# Designing a minibinder against a bacterial HIT domain-containing protein

The target is a HIT domain-containing protein from bacteria.

Target sequence: MAQGESAVTDPACKACRGTWPRADHFVADLGLSKVYLHDDQFFPGWTVVVLQRHAAELFQLAPTERFQLIEEVNRVAKTLSEIFQAKKINYELLGNQLPHIHWHLIPRLADDPAPLEPVWRVPHEPVRLSGTPLREQIDRLALALQQVR

Starting minibinder: GGEEELFTEEPYKYLYGLMRFAFEGFLELHPELDVNDEDDQEEMFDKFGDRFEVIHSEYSFDEDSDDPLIRQSYRAFERAFKQIIKEFKQ

The predicted pose of the binder on its target:
């Protein structure tokens, strides 16, 4: 993490304020990014990787930051692929609503109802986890992240 | 308008597009709800809004929020929903 740039925040940004993602969905701090389970678990393991400092575009990061960030994203994606035996991970860095750099990492499993479509085009009822199921999923992912480089 | 800077033409069009597509899927999943029935429209607003926020978690809609950006988002959501209902009633 580049010195000075790690302190950049935007008080109007909900990621910077800590109001998104949900704090009780927190999984791990990887250094430049924090990992959260996404609110909707209809696609199991759907995860959000959020850059800790505020930046809207990858090209605004120093090269060493970009390299480290993509390695953190890769580590999460590999972990998700192994845990869920995913056929593919979808990597989405969009930011149209919330410009603060974050990826949606979405395991696409063998029983996916529409594996050729982005999840945003798949009609479905969201699945919220709570209580023990939520804690177990978070713990499972957190433990696995410690073992994947 | 003065308080609508975040929801000018382009951000509103983006939200509307996401909502219109999501609403088509919502109707497929809820054949018991009638888009022409005012009580069902109210139920749709609540159910669709909650569903939309869970899937598109970057959005937050709360009419009474202390955060003016969240209140503006709610008003944009409400406006887009009303327009979408008009389109589907055809």

All structures here are computed, so every effect on binding is a prediction rather than a measurement.

## Helix 2 and its neighbors

What happens if the binder's charge is reversed with R51D? In helix 2, R51 forms a salt bridge with target E125, hydrogen-bonds to the H124 backbone and packs against P126. Predicted affinity rises, and this becomes the working design. D51 keeps P126 and pairs with target R128, replacing binder D50 in that salt bridge, while binder K47 picks up E125. The new pairings probably outweigh having D51 near the like-charged E125.

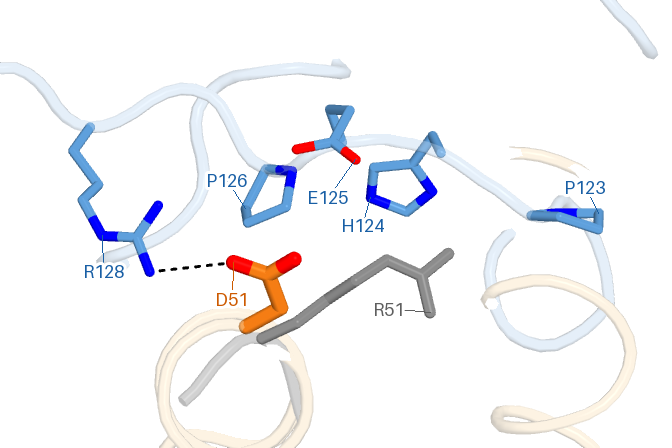
R51D beside target H124, E125, P126 and R128, with the old side chain gray, the new one orange and target residues blue. The close-ups each come from a single predicted structure, whose polar contacts are dashed; a bond that most other predictions lack is treated as absent in the text.

How does I55T fare, further along helix 2? I55 rests against target W120, H124 and P126, and its backbone hydrogen-bonds to H38. The result is a predicted loss. T55 touches only target D40 and P126, suggesting that threonine is too small and polar to cover the aromatic rings.

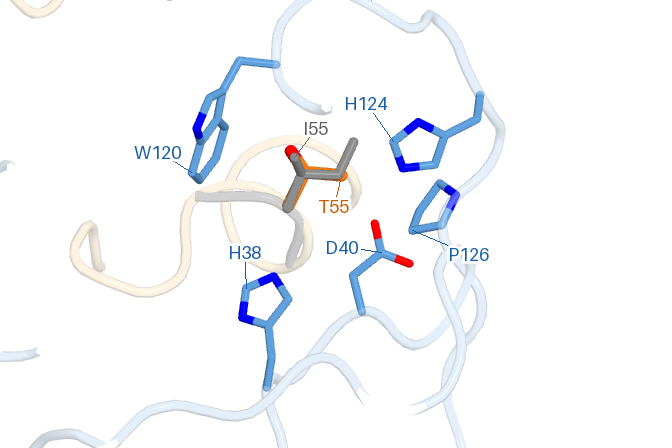
I55T among target H38, D40, W120, H124 and P126.

What if I55T comes with F21L and L69R? In helix 1, F21 lies against target R121, and in helix 3, L69 meets target A12. This round ranks worse than the working design. L21 retains R121, R69 only grazes A12, and T55 sheds the same contacts as before, which may explain much of the loss.

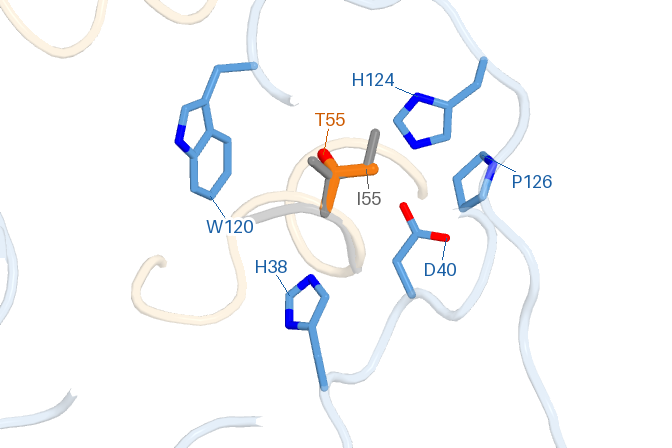
I55T with target H38, D40, W120, H124 and P126.

## The loop after helix 2 and the face of helix 1

Consider I55Q, S57E and E58D together: where do they lead? Besides I55's packing, this involves S57, which hydrogen-bonds to target W20 and touches D39, and E58, which hydrogen-bonds to target H102 and H104 and packs on W20 and L98. Predicted affinity falls sharply, and no reliable bound arrangement emerges. Aspartate may be too short for the histidines, or E57 may repel target D39, but the causes cannot be separated.

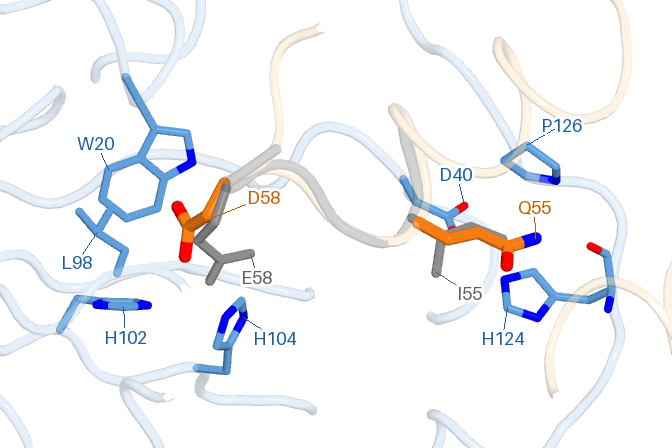
E58D and I55Q, laid onto the earlier design's pose, near target W20, H102, H104, H124 and P126.

What about Y14M, G25E and S57N? In helix 1, Y14 packs against target N96 and Q97 and G25 skims P123, while S57 holds target W20. The predicted loss is large, and the binder's placement becomes uncertain. Larger side chains at 25 and 57 might crowd the interface, though no single mutation can be blamed.

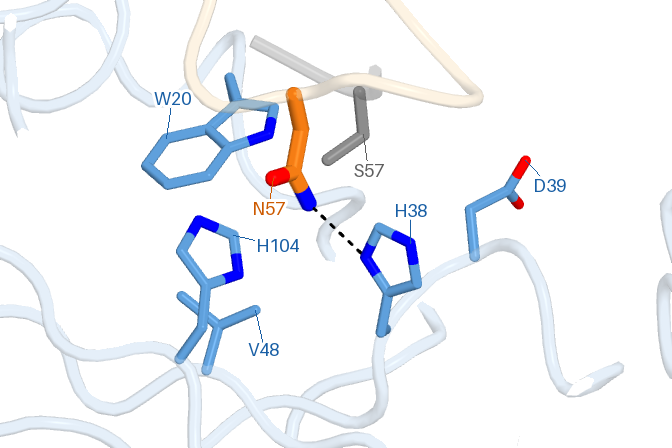
S57N near target W20, H38 and D39.

How do F21Y, G25W and H30R compare? F21 and G25 face target R121 and P123, and H30, just past helix 1, hydrogen-bonds to target E125. The variant ranks far worse and has no trustworthy docking position. Replacing glycine with bulky tryptophan is a plausible culprit, but it is not tested alone.

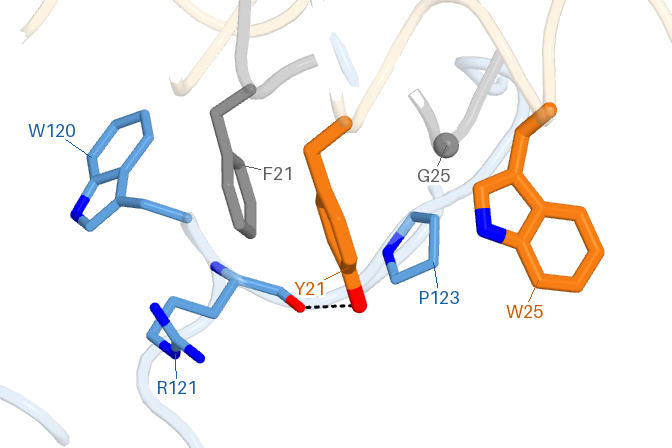
F21Y and G25W beside target W120, R121 and P123.

What follows from L18N, F21D and H56Q? L18 brushes target Q97, F21 covers R121, and the loop residue H56 leans on target W120. Predicted affinity falls a long way. Q56 still meets W120, but N18 and D21 make no lasting contact, and binder Y14 and I55 lose target Q97 and W120, respectively. An acid evidently need not pair with a nearby arginine, and the lost hydrophobic surface may matter more.

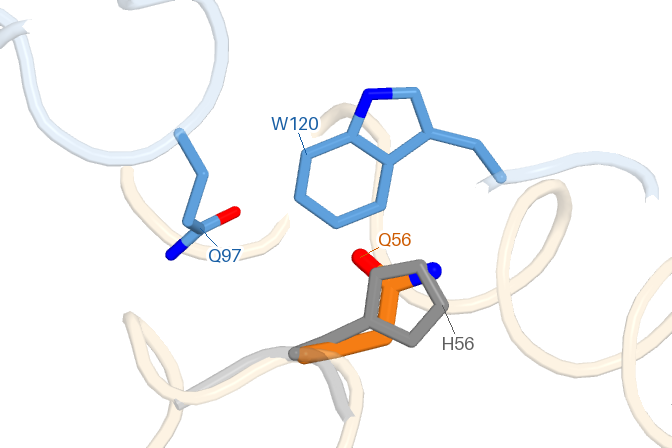
H56Q with target Q97 and W120.

Suppose we combine D51Q, I55Y and S57I: what then? These replace the binder's partners for target R128, W120 and W20, respectively. A large predicted loss follows, with no dependable model of the complex. Glutamine cannot form the salt bridge, isoleucine lacks serine's hydroxyl, and tyrosine may overfill position 55. Any of these could contribute.

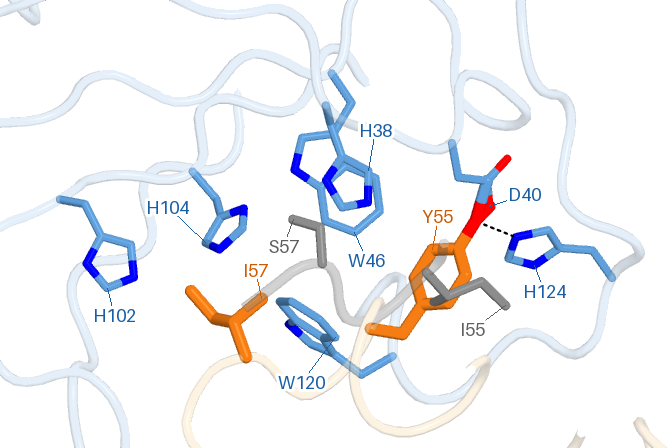
I55Y and S57I among target H38, D40, W46, W120 and H124.

And L29M, S57N and D67T? L29, in helix 1, packs against target P123 and H124, S57 bonds to W20, and the loop residue D67 forms a salt bridge with target R17. This set ranks far worse, again without a settled binding position. Both S57N variants fare badly, hinting at a need for serine, although each carries other mutations.

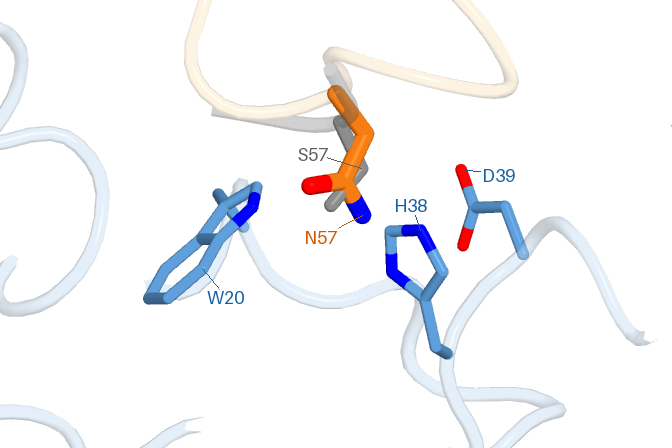
S57N beside target W20, H38 and D39.

## Along the target's 120s and across the binder's face

What does L29H do alone? The leucine sits against target P123 and H124. Predicted affinity falls. H29 touches target H124 and E125 instead, while binder K47 loses its bridge to E125 and binder I55 loses W120. The polar ring seems to suit this patch less well and to unsettle nearby contacts.

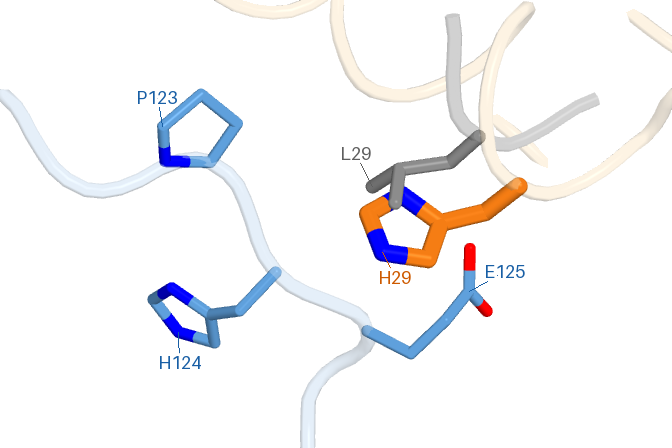
L29H beside target P123, H124 and E125.

How does helix 2 respond to K47Y, D50Q and I55L? K47 pairs with target E125, D50 makes a backbone hydrogen bond with R128, and I55 packs among W120, H124 and P126. The predicted loss is steep. Y47 finds no stable partner and Q50 scarcely reaches R128. L55 keeps target W120 and H124 and adds W46, but gives up P126 and the H38 bond. Staying hydrophobic at 55 apparently does not compensate for all that is lost.

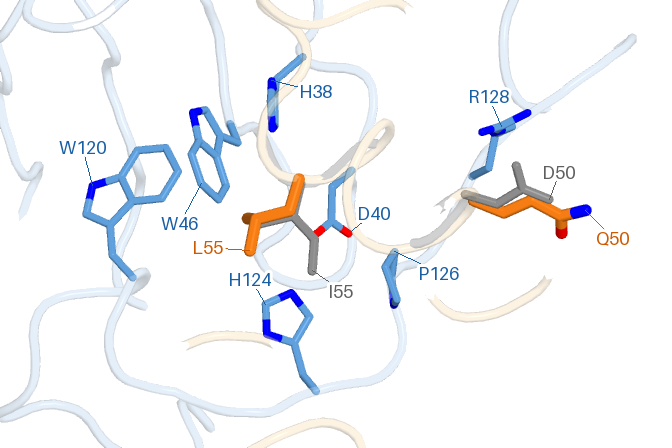
I55L and D50Q with target H38, W46, W120, H124, P126 and R128.

Where do Y14K, L18E and K47I take us? Y14 lies on target N96 and Q97, L18 is at the edge of Q97, and K47 bridges to E125. The design ranks far worse, and its position on the target is unresolved. New charges on helix 1 could disturb packing or folding, on top of the removed salt bridge.

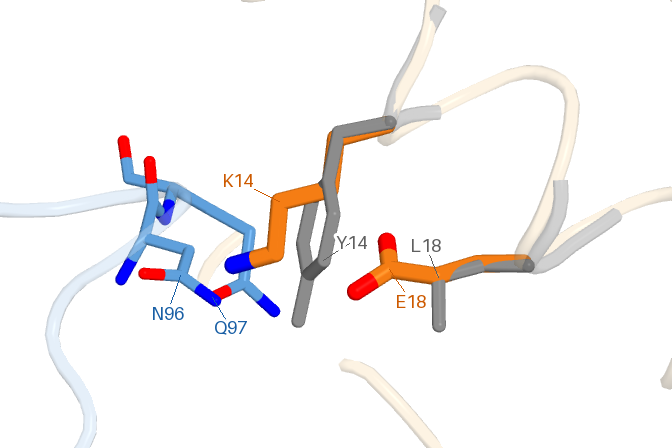
Y14K and L18E, laid onto the earlier design's pose, near target N96 and Q97.

What of K47H, S57I and E58Y? The old residues engage target E125, W20, and the H102 and H104 pair, respectively. Predicted affinity falls heavily, leaving no credible bound pose. Bulkier residues probably fit poorly where the loop's serine and glutamate make hydrogen bonds, though K47H may share the blame.

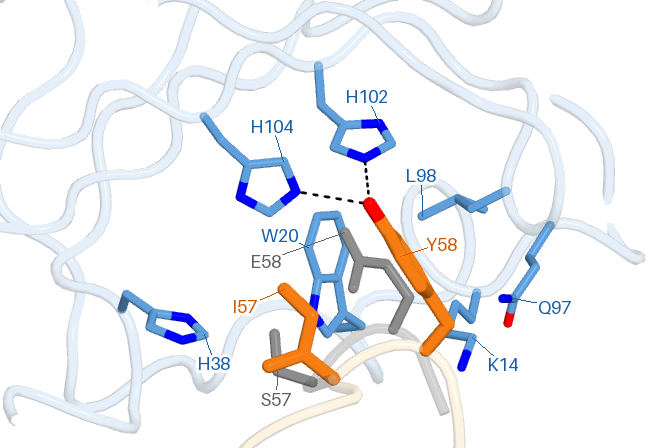
E58Y and S57I among target W20, Q97, L98, H102 and H104.

## Helix 3 and the central contacts

What comes of F21Y, P68E and S73E? F21 packs on target R121, whereas P68 and S73, in helix 3, have no regular target partner. This round brings a predicted gain, and all three mutations enter the working design. Y21 keeps R121, E68 stays out of contact, and E73 forms a salt bridge with target K14. Binder L69 now packs on K14 too, and I55 adds target D40. The bridge is an appealing explanation, but no mutation is isolated here.

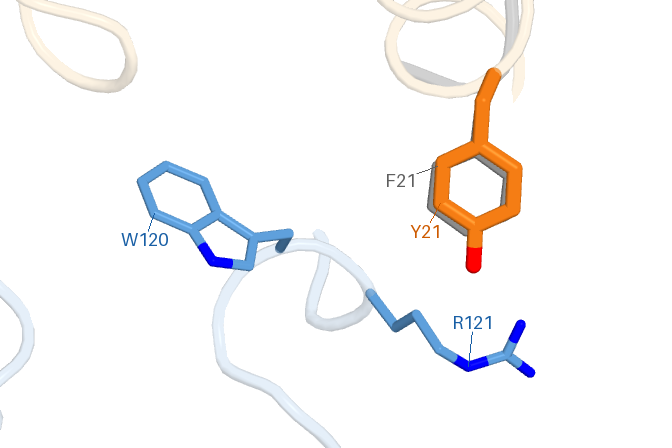
F21Y beside target W120 and R121.

How does this new working design take D50N, I55T and H56Q? D50 has its backbone bond with target R128, while I55 and H56 both touch W120. It ranks far worse. Q56 keeps W120, but T55 again touches only target D40 and P126. N50 loses hold of R128, and so does the salt bridge from binder D51, probably compounding the cost of threonine.

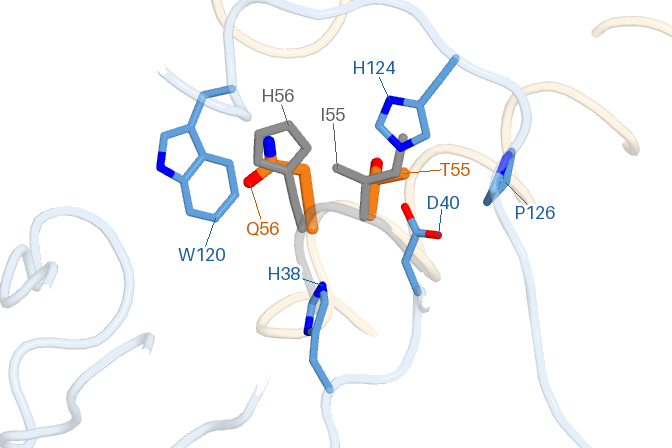
I55T and H56Q with target H38, D40, W120, H124 and P126.

What does E58H change? E58 hydrogen-bonds to target H102 and H104, makes a backbone bond with K14, and packs against W20, Q97 and L98. We get a predicted loss. H58 preserves most of this but loses H104 and Q97, while binder I55 slips off target D40 and W120. A carboxylate seems better shaped to engage both histidines.

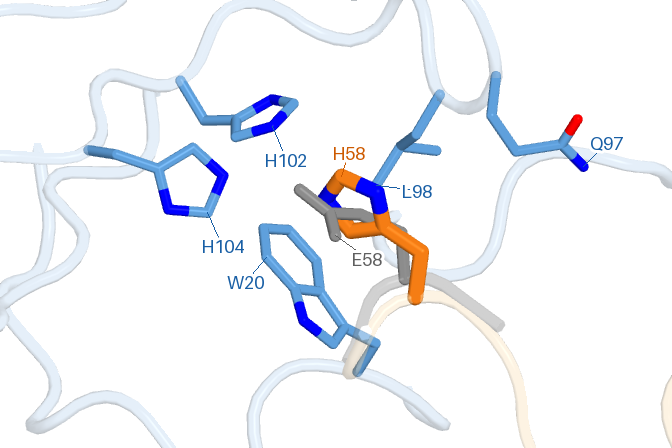
E58H among target W20, Q97, L98, H102 and H104.

What happens with E73L? The glutamate's partner is target K14. Predicted affinity falls steeply. L73 merely brushes target Q97, and although binder Y21 gains a hydrogen bond to the R121 backbone, contacts from binder Y14, L29 and D50 are lost. The salt bridge may help to position the whole binder.

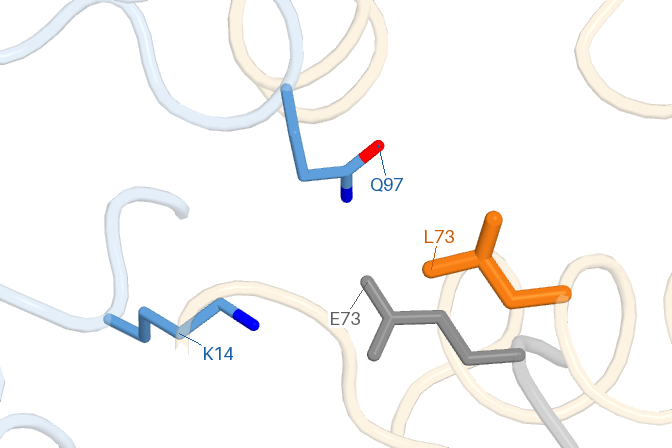
E73L near target K14 and Q97.

And what about E73R, replacing that same partner of target K14? The variant ranks far worse. R73 puts a positive charge beside the lysine, and binder L69 and I55 lose target K14 and D40, respectively. Since leucine also fares badly, the missing attraction probably matters, quite apart from any repulsion.

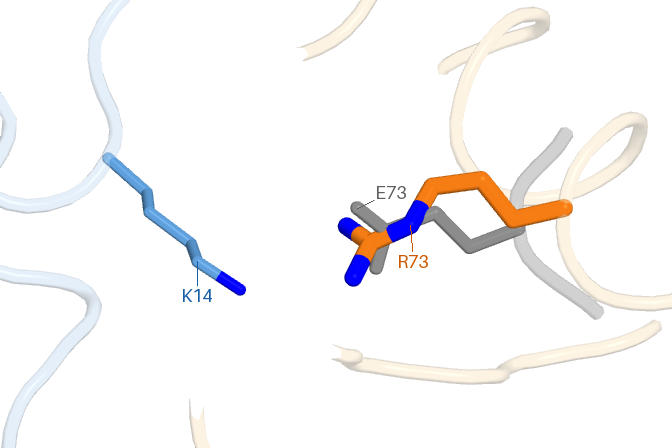
E73R beside target K14.

## What the target favors

The best design carries R51D, F21Y, P68E and S73E. It ranks far better than the start, and its interface is predicted with confidence.

Final sequence: GGEEELFTEEPYKYLYGLMRYAFEGFLELHPELDVNDEDDQEEMFDKFGDDFEVIHSEYSFDEDSDDELIRQEYRAFERAFKQIIKEFKQ

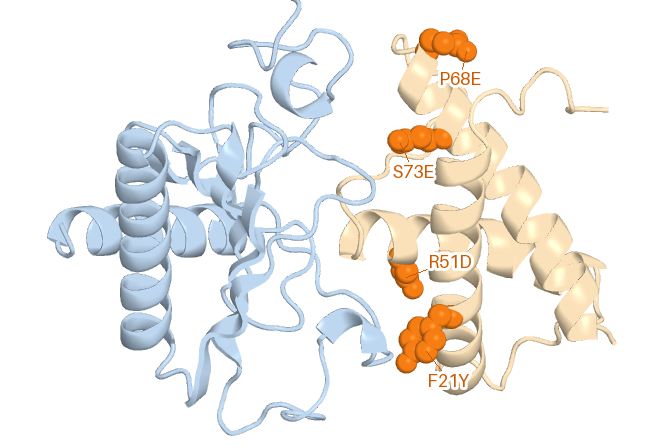
The final complex, with the target pale blue, the binder pale orange and side chains that differ from the start as orange spheres.

The predictions favor acids facing the target's basic residues: binder D51 for R128 and E73 for K14. They also favor glutamate at 58 for target H102 and H104, isoleucine at 55 against W120, H124 and P126, and leucine at 29 against P123 and H124. Single mutations support each of these choices.

The evidence is weaker where mutations come only in groups. There the predictions favor keeping the binder's small S57 for target W20, K47 for E125, D50 near R128, D67 for R17, and aromatic rings at 14 and 21 for the N96 and Q97 patch and R121.

They argue against threonine at 55, histidine at 29 or 58, and a hydrophobic or positive residue at 73. More tentatively, they discourage extra bulk at 25 and 57 and new charges on the contact face of helix 1.